Designing a minibinder for a JAB domain-containing protein

The target, a JAB domain-containing protein from Comamonadaceae: MGMIMSAPKLEMRRALWNEIVERLARSGQGKRESGAFLLGTLQPSRKVTAYILYDDISPSAQHSNYVRLLGGDMSKVWAECDRQGVQVVADVHTHPLGPAQSKSDRVNPIVSLNGHIALIVPNFAVGCVRPEDLGLHEFLSQGRWKSSFKVEAANKLRLT

The starting binder, 64 residues long: MKRSELTPEQRLQLDFLRSPDGGPNPGVIVYREGLSPEESRRALIEAIENGESTDEYEFYFPLS

Predicted starting complex, target first:
Amino acid sequence: MGMIMSAPKLEMRRALWNEIVERLARSGQGKRESGAFLLGTLQPSRKVTAYILYDDISPSAQHSNYVRLLGGDMSKVWAECDRQGVQVVADVHTHPLGPAQSKSDRVNPIVSLNGHIALIVPNFAVGCVRPEDLGLHEFLSQGRWKSSFKVEAANKLRLT
Amino acid sequence: MKRSELTPEQRLQLDFLRSPDGGPNPGVIVYREGLSPEESRRALIEAIENGESTDEYEFYFPLS
Repeated sequence: MGMIMSAPKLEMRRALWNEIVERLARSGQGKRESGAFLLGTLQPSRKVTAYILYDDISPSAQHSNYVRLLGGDMSKVWAECDRQGVQVVADVHTHPLGPAQSKSDRVNPIVSLNGHIALIVPNFAVGCVRPEDLGLHEFLSQGRWKSSFKVEAANKLRLT
Repeated sequence: MKRSELTPEQRLQLDFLRSPDGGPNPGVIVYREGLSPEESRRALIEAIENGESTDEYEFYFPLS
């Protein structure tokens, strides 16, 4: 069976992905959006090795249409990244319904660096979430994104 | 403290506030009491570059 496999855009262990999804769902309680910084390394590939939920940084960080973090809480994030030798390599948040970016998501990237990955998890992350259920959105610059869904997203998020 | 002496932490913080072209990252809104959003962003960048505390600033990420 001949299948053309593109190089992944984001990698992580399957157990880590399963944990992230479970935590997102628990934080959102099936009725509100939740999200996380995804931490890791960029070389030799963009690999996630840790995460920090926004609500774990500050108990009231996640709101219906924005995340609010205090400077002292953000300083803890940066210190942890420095201690572990990691950086924010991606972010993830949930949507009530589908995995496409909203206009707000597209014009307000959390990180405006080429190659940054934003994952969007549908249905408040409730239930089993597979790579083909996601929106995988790669920031290219100047408000431009390359979005992948279904099979294309599954080929770009490699779980090991 | 000069820019050439920035720590990895300072560089990570600035990466959130700037775009590759040197302009502001629109996805991060900065607030400090008594300043406009524009003034708050500039003051925060300066504080980071000078190694000063950033505890007085709030960060908003318009998501959804």

The site on the target includes a strand (Y66 to L70), a helical stretch (G71 to D82) and a loop (N108 to N114). The binder meets it with its first helix, the following loop and its second strand. All structures here, and all gains, losses and ties in binding, are computed estimates rather than measurements.

Each trial is compared with the template, the best design so far. Residues belong to the binder unless marked as the target's.

Trial 1. G27 is a loop residue that grazes target N108 and P109. How does G27H affect the favorability of binding? Prediction: it goes down. No reliable bound structure emerges. The loop may lack room for a side chain, or need a backbone shape that glycine adopts easily.

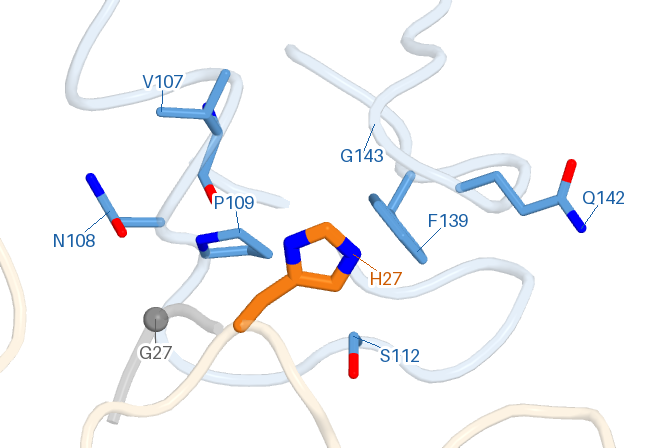
G27H near target N108 and P109, with the old side chain gray, the new one orange and target residues blue. In every panel, a dashed line is a polar contact in that particular model; only those that persist from model to model count as bonds in the text.

Trial 2. F16, in the first helix, rests against target F37, W78, V88 and V111, while loop residue D55 brushes target G71, G72 and S75. True or false: F16I/D55R favors binding. Prediction: false; it disfavors binding. The binder cannot be placed with confidence. Isoleucine may fill the hydrophobic patch less well than a ring, but the charge reversal at 55 could also matter.

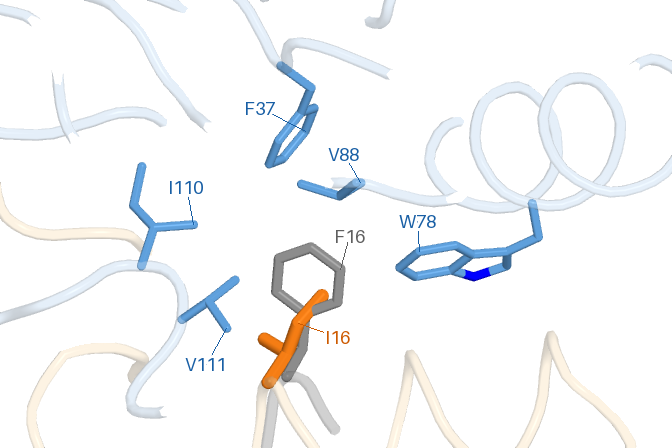
F16I with target F37, W78, V88, I110 and V111.

Trial 3. F59, in the second strand, pairs its backbone with target L69 and touches target G71 and M74. Up, down or flat: what does F59N do to binding? Prediction: down. The bound arrangement becomes uncertain. Asparagine could still pair through its backbone, so the likely loss is the ring's nonpolar packing.

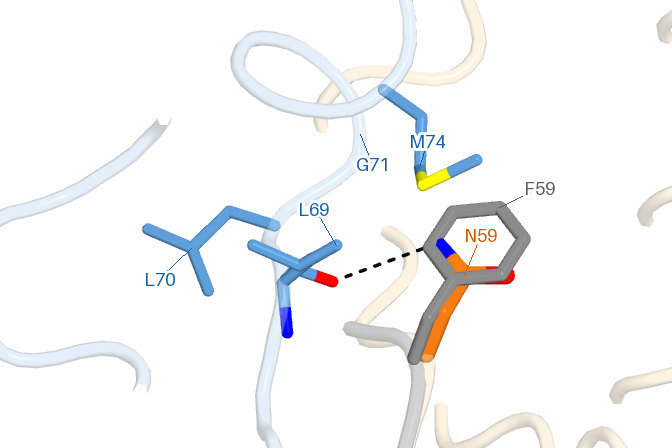
F59N with target L69, L70, G71 and M74.

Trial 4. P8, in the first helix, has no consistent target contact, and loop residue T54 skims target G71 and S75. After P8R/T54I, how well does the binder bind? Prediction: probably better than before. R8 forms a salt bridge with target D82, while I54 lightly touches target G71, G72 and W78. The binder shifts, bringing L12 against target A79 and D82 and drawing F16 away from target F37 and V111. The charge pair is a plausible cause, though neither change is tested alone. Both enter the template.

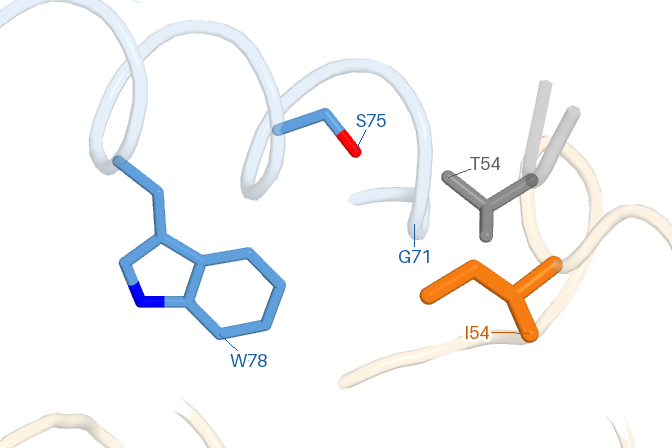
T54I with target G71, S75 and W78.

Trial 5. F16 now contacts target W78 and C81. Loop residue N25 hydrogen-bonds to the target's I110 backbone and S112. With F16G/N25V, does the binder hold on any differently? Prediction: yes, it loses hold. The binder moves, G16 makes no lasting contact, and V25 only grazes target S112. E9 also ends up near the like-charged target D82. Losing the ring, the hydrogen bonds or both probably costs binding.

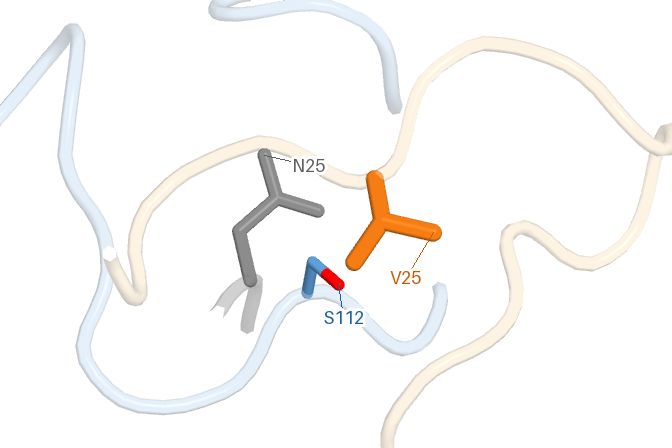
N25V beside target S112, with the old binder laid onto the new pose.

Trial 6. In the first helix, E9 brushes target S75 and D15 has no regular partner; loop residue G23 skims target W78 and V111. How does E9L/D15N/G23E affect the favorability of binding? Prediction: it goes up. L9 lies against target W78 and D82, N15 lightly touches target V111 and L113, and E23 makes no stable contact. The binder shifts, and F16 regains target F37. Replacing an acid near target D82 with a nonpolar side chain may help, but the three effects cannot be separated. All three join the template.

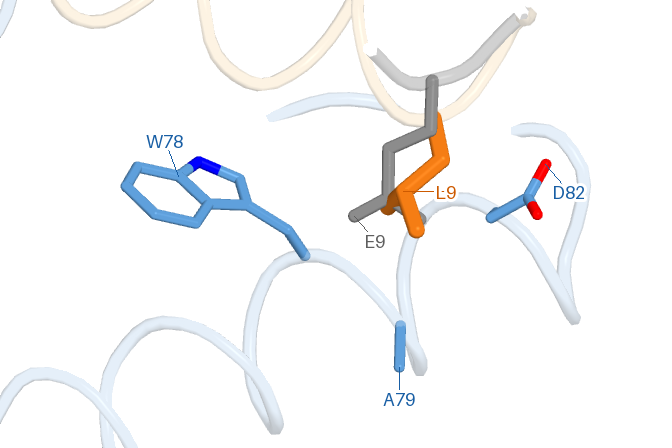
E9L with target W78, A79 and D82, with the old binder laid onto the new pose.

Trial 7. F61, in the second strand, pairs its backbone with target V67 and contacts target F37, V67, L69, M74 and I110. True or false: F61N favors binding. Prediction: true. N61 keeps the strand pairing and the contact with target I110, and adds a hydrogen bond to the backbone of target N108. Elsewhere, R8, N15 and R18 gain contacts while F16 loses some. Linking the strand to the target's loop may outweigh the lost hydrophobic packing. N61 is carried forward.

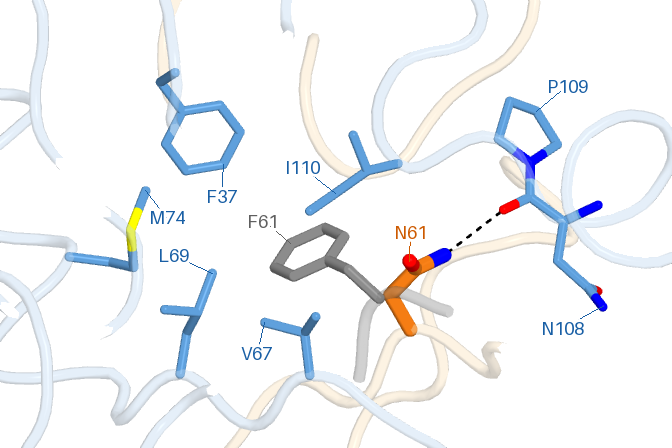
F61N with target F37, V67, L69, N108 and I110.

Trial 8. G27 still sits at the edge of target N108 and P109. Up, down or flat: what does G27L do to binding? Prediction: sharply down. No dependable complex is found. Leucine and histidine differ chemically yet both fare badly, which suggests a limit of space or backbone geometry.

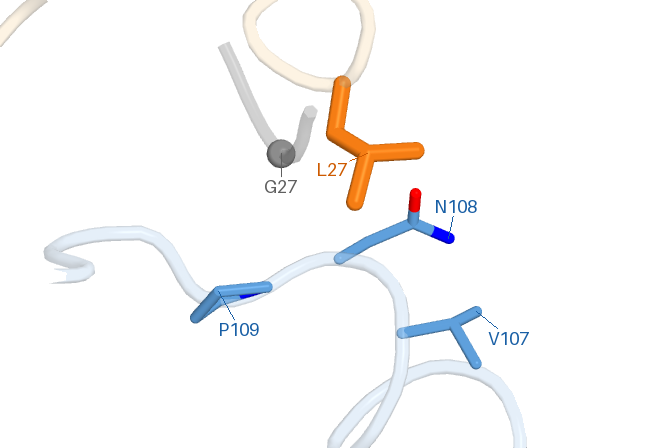
G27L near target V107, N108 and P109, with the variant laid onto the earlier design's pose.

Trial 9. L63, just past the second strand, touches target N65, Y66 and V67, and its backbone hydrogen-bonds to target N65 and S104. After L63G, how well does the binder bind? Prediction: probably about as well as before. G63 only brushes target S104, D105 and N108, but the binder's S64 gains hydrogen bonds to target E33 and D105, and N25 gains one to the backbone of target P109. These may offset the loss. The template keeps L63.

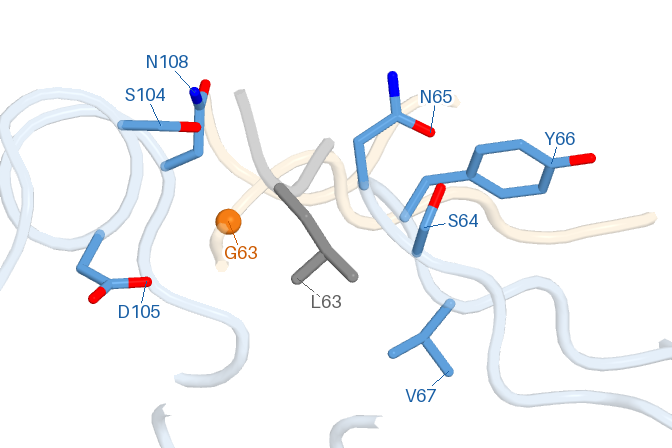
L63G with target N65, Y66, V67, S104, D105 and N108.

Trial 10. Q13, in the first helix, leans on target W78, and D55 grazes target G71 and G72. F59 pairs with target L69 and contacts target G71, M74 and W78. With Q13L/D55Y/F59M, does the binder hold on any differently? Prediction: yes, it loses much of its hold. Its placement is too uncertain to read contacts from. The result fits a need for a ring at 59, although either other change could be responsible.

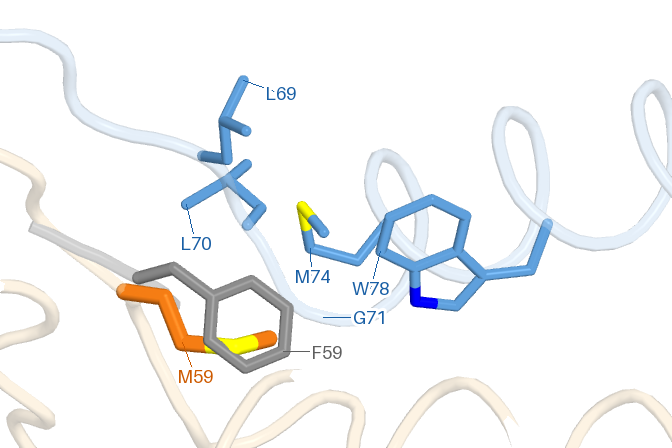
F59M with target L69, G71, M74 and W78.

Trial 11. L9 contacts target W78 and D82, F16 contacts target F37, W78 and I110, and loop residue S19 hydrogen-bonds to target S112. How does L9S/F16Y/S19N affect the favorability of binding? Prediction: it goes far down. No trustworthy bound structure results. Serine offers less nonpolar surface, tyrosine may bury a hydroxyl, and asparagine may disturb the hydrogen bond; their shares are unknown.

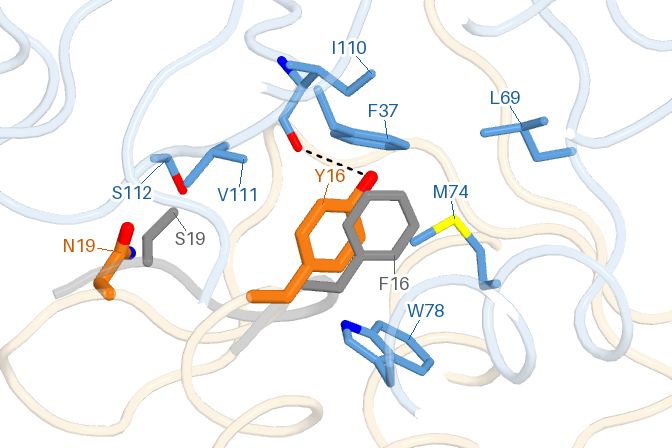
F16Y and S19N with target F37, W78, I110 and S112.

Trial 12. Q13 touches target W78, G27 skims target N108 and P109, and strand residue E58 rests on target L70. True or false: Q13I/G27S/E58R favors binding. Prediction: false; it strongly disfavors binding. The complex cannot be modelled reliably. Losing G27 is a suspect, given the earlier trials, and R58 might repel nearby target R68, but neither is isolated here.

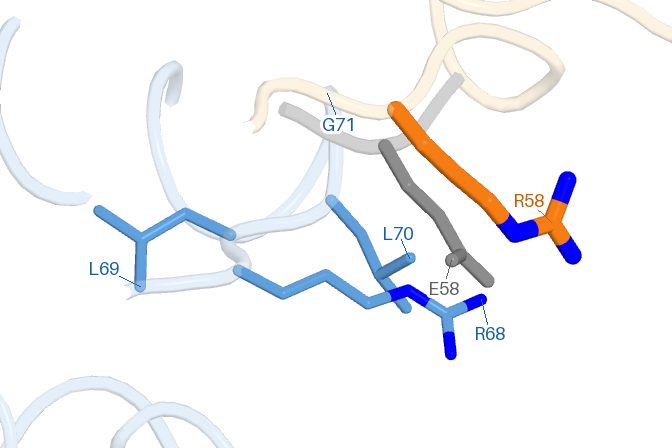
E58R with target R68, L69, L70 and G71.

Trial 13. Q13 lies against target W78, and loop residue P26 lightly touches target V107, N108, P109 and S112. Up, down or flat: what does Q13M/P26F do to binding? Prediction: far down. M13 still meets target W78, but F26 finds no regular partner. R8 loses hydrogen bonds to the backbone of target C81 and V86, and N15 leaves target L113. Proline may have shaped the loop, though M13 could also contribute.

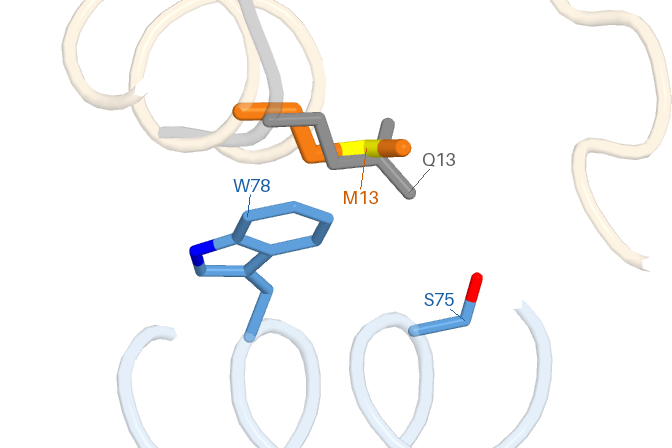
Q13M with target S75 and W78.

Trial 14. L63 lies along target N65, Y66 and V67. After L63F, how well does the binder bind? Prediction: probably much less well than before. F63 keeps the backbone bond to target N65 and reaches target E33 and H93, but the bond to target S104 goes. R18 and S19 also lose their hydrogen bonds to target S112. Since glycine is tolerated, the likely trouble is bulk pushed into polar surroundings.

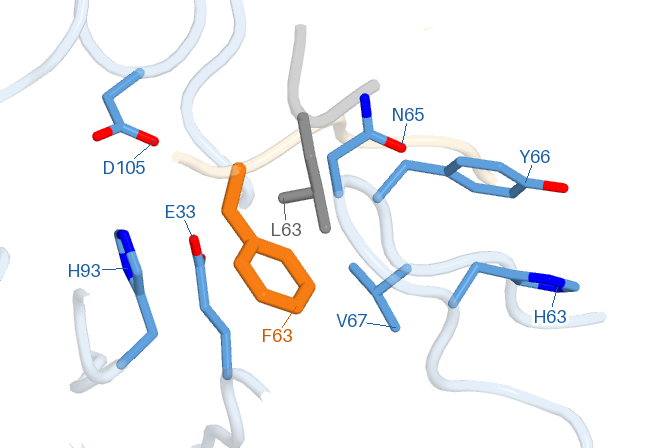
L63F with target E33, N65, Y66, V67 and H93.

Trial 15. L9 sits against target W78 and D82, and L63 against target N65, Y66 and V67. With L9M/L63W, does the binder hold on any differently? Prediction: yes, it holds far less well. M9 keeps the same partners, while W63 spreads onto target E33, S34, Y54, Q62 and H93. R8, S19 and N25 each lose a hydrogen bond. The resemblance to L63F points to the large ring, without clearing M9.

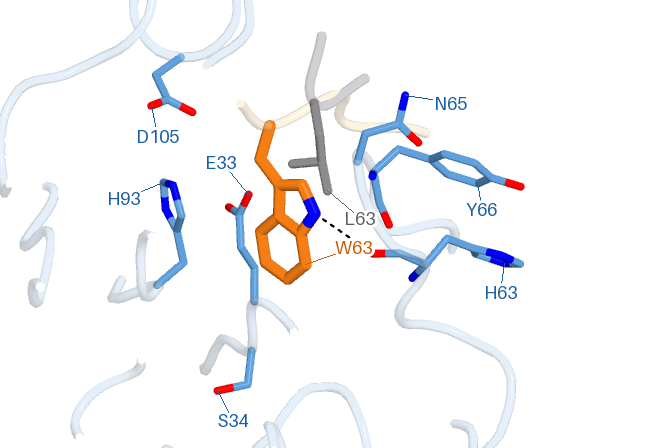
L63W with target E33, S34, N65, Y66 and H93.

Trial 16. Loop residue P20 contacts target N114 and F139. How does P20Q affect the favorability of binding? Prediction: it is essentially unaffected. Q20 hydrogen-bonds to target N114, but the contact with target F139 disappears, as do the bonds from R18 and S19 to target S112. Gains and losses appear to cancel, and P20 stays.

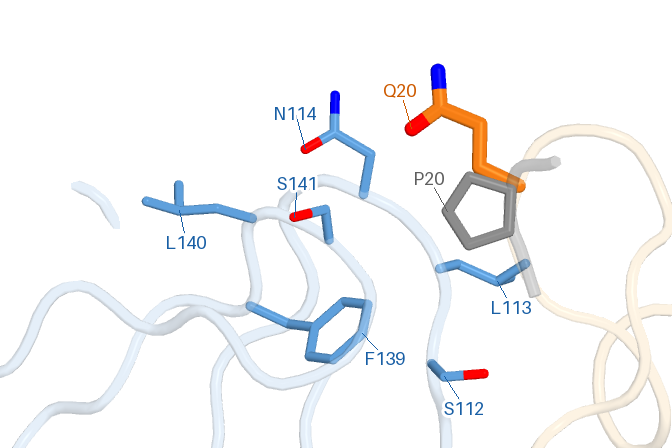
P20Q with target S112, N114 and F139.

The best design is the template from trial 7, carrying P8R/E9L/D15N/G23E/T54I/F61N. It is predicted to bind far better than the start, with a confidently modelled interface.

Its sequence: MKRSELTRLQRLQLNFLRSPDGEPNPGVIVYREGLSPEESRRALIEAIENGESIDEYEFYNPLS

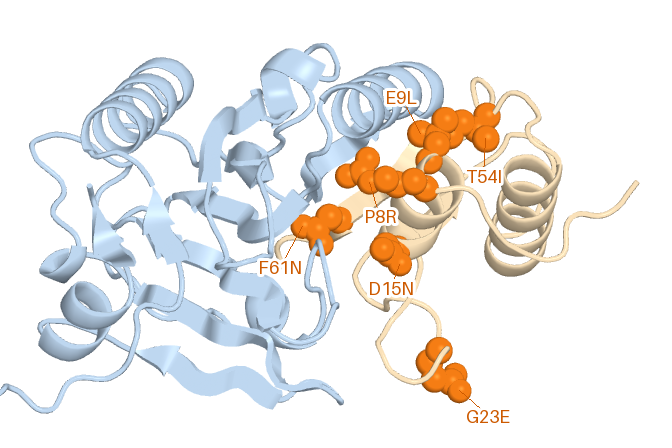
The final complex, with the target pale blue, the binder pale orange and side chains that differ from the start as orange spheres.

Against the target's helix, the predictions favor a positive side chain at binder position 8, paired with target D82, and mostly nonpolar cover for target W78 from L9, L12, Q13, F16, I54 and F59. Several of these were changed only in combination, and L12 not at all, so their individual weights are uncertain.

Along the target's strand, they favor backbone pairing through binder positions 59 and 61, with phenylalanine at 59 and asparagine at 61, which also bonds to the backbone of target N108. At the target's loop, the best design uses the small polar S19 and N25 to hydrogen-bond with target S112.

The predictions argue against replacing G27 or F59, against large rings at 63 and, less firmly, against altering Q13 or F16. Glycine at 63 and glutamine at 20 are tolerated but bring no predicted gain.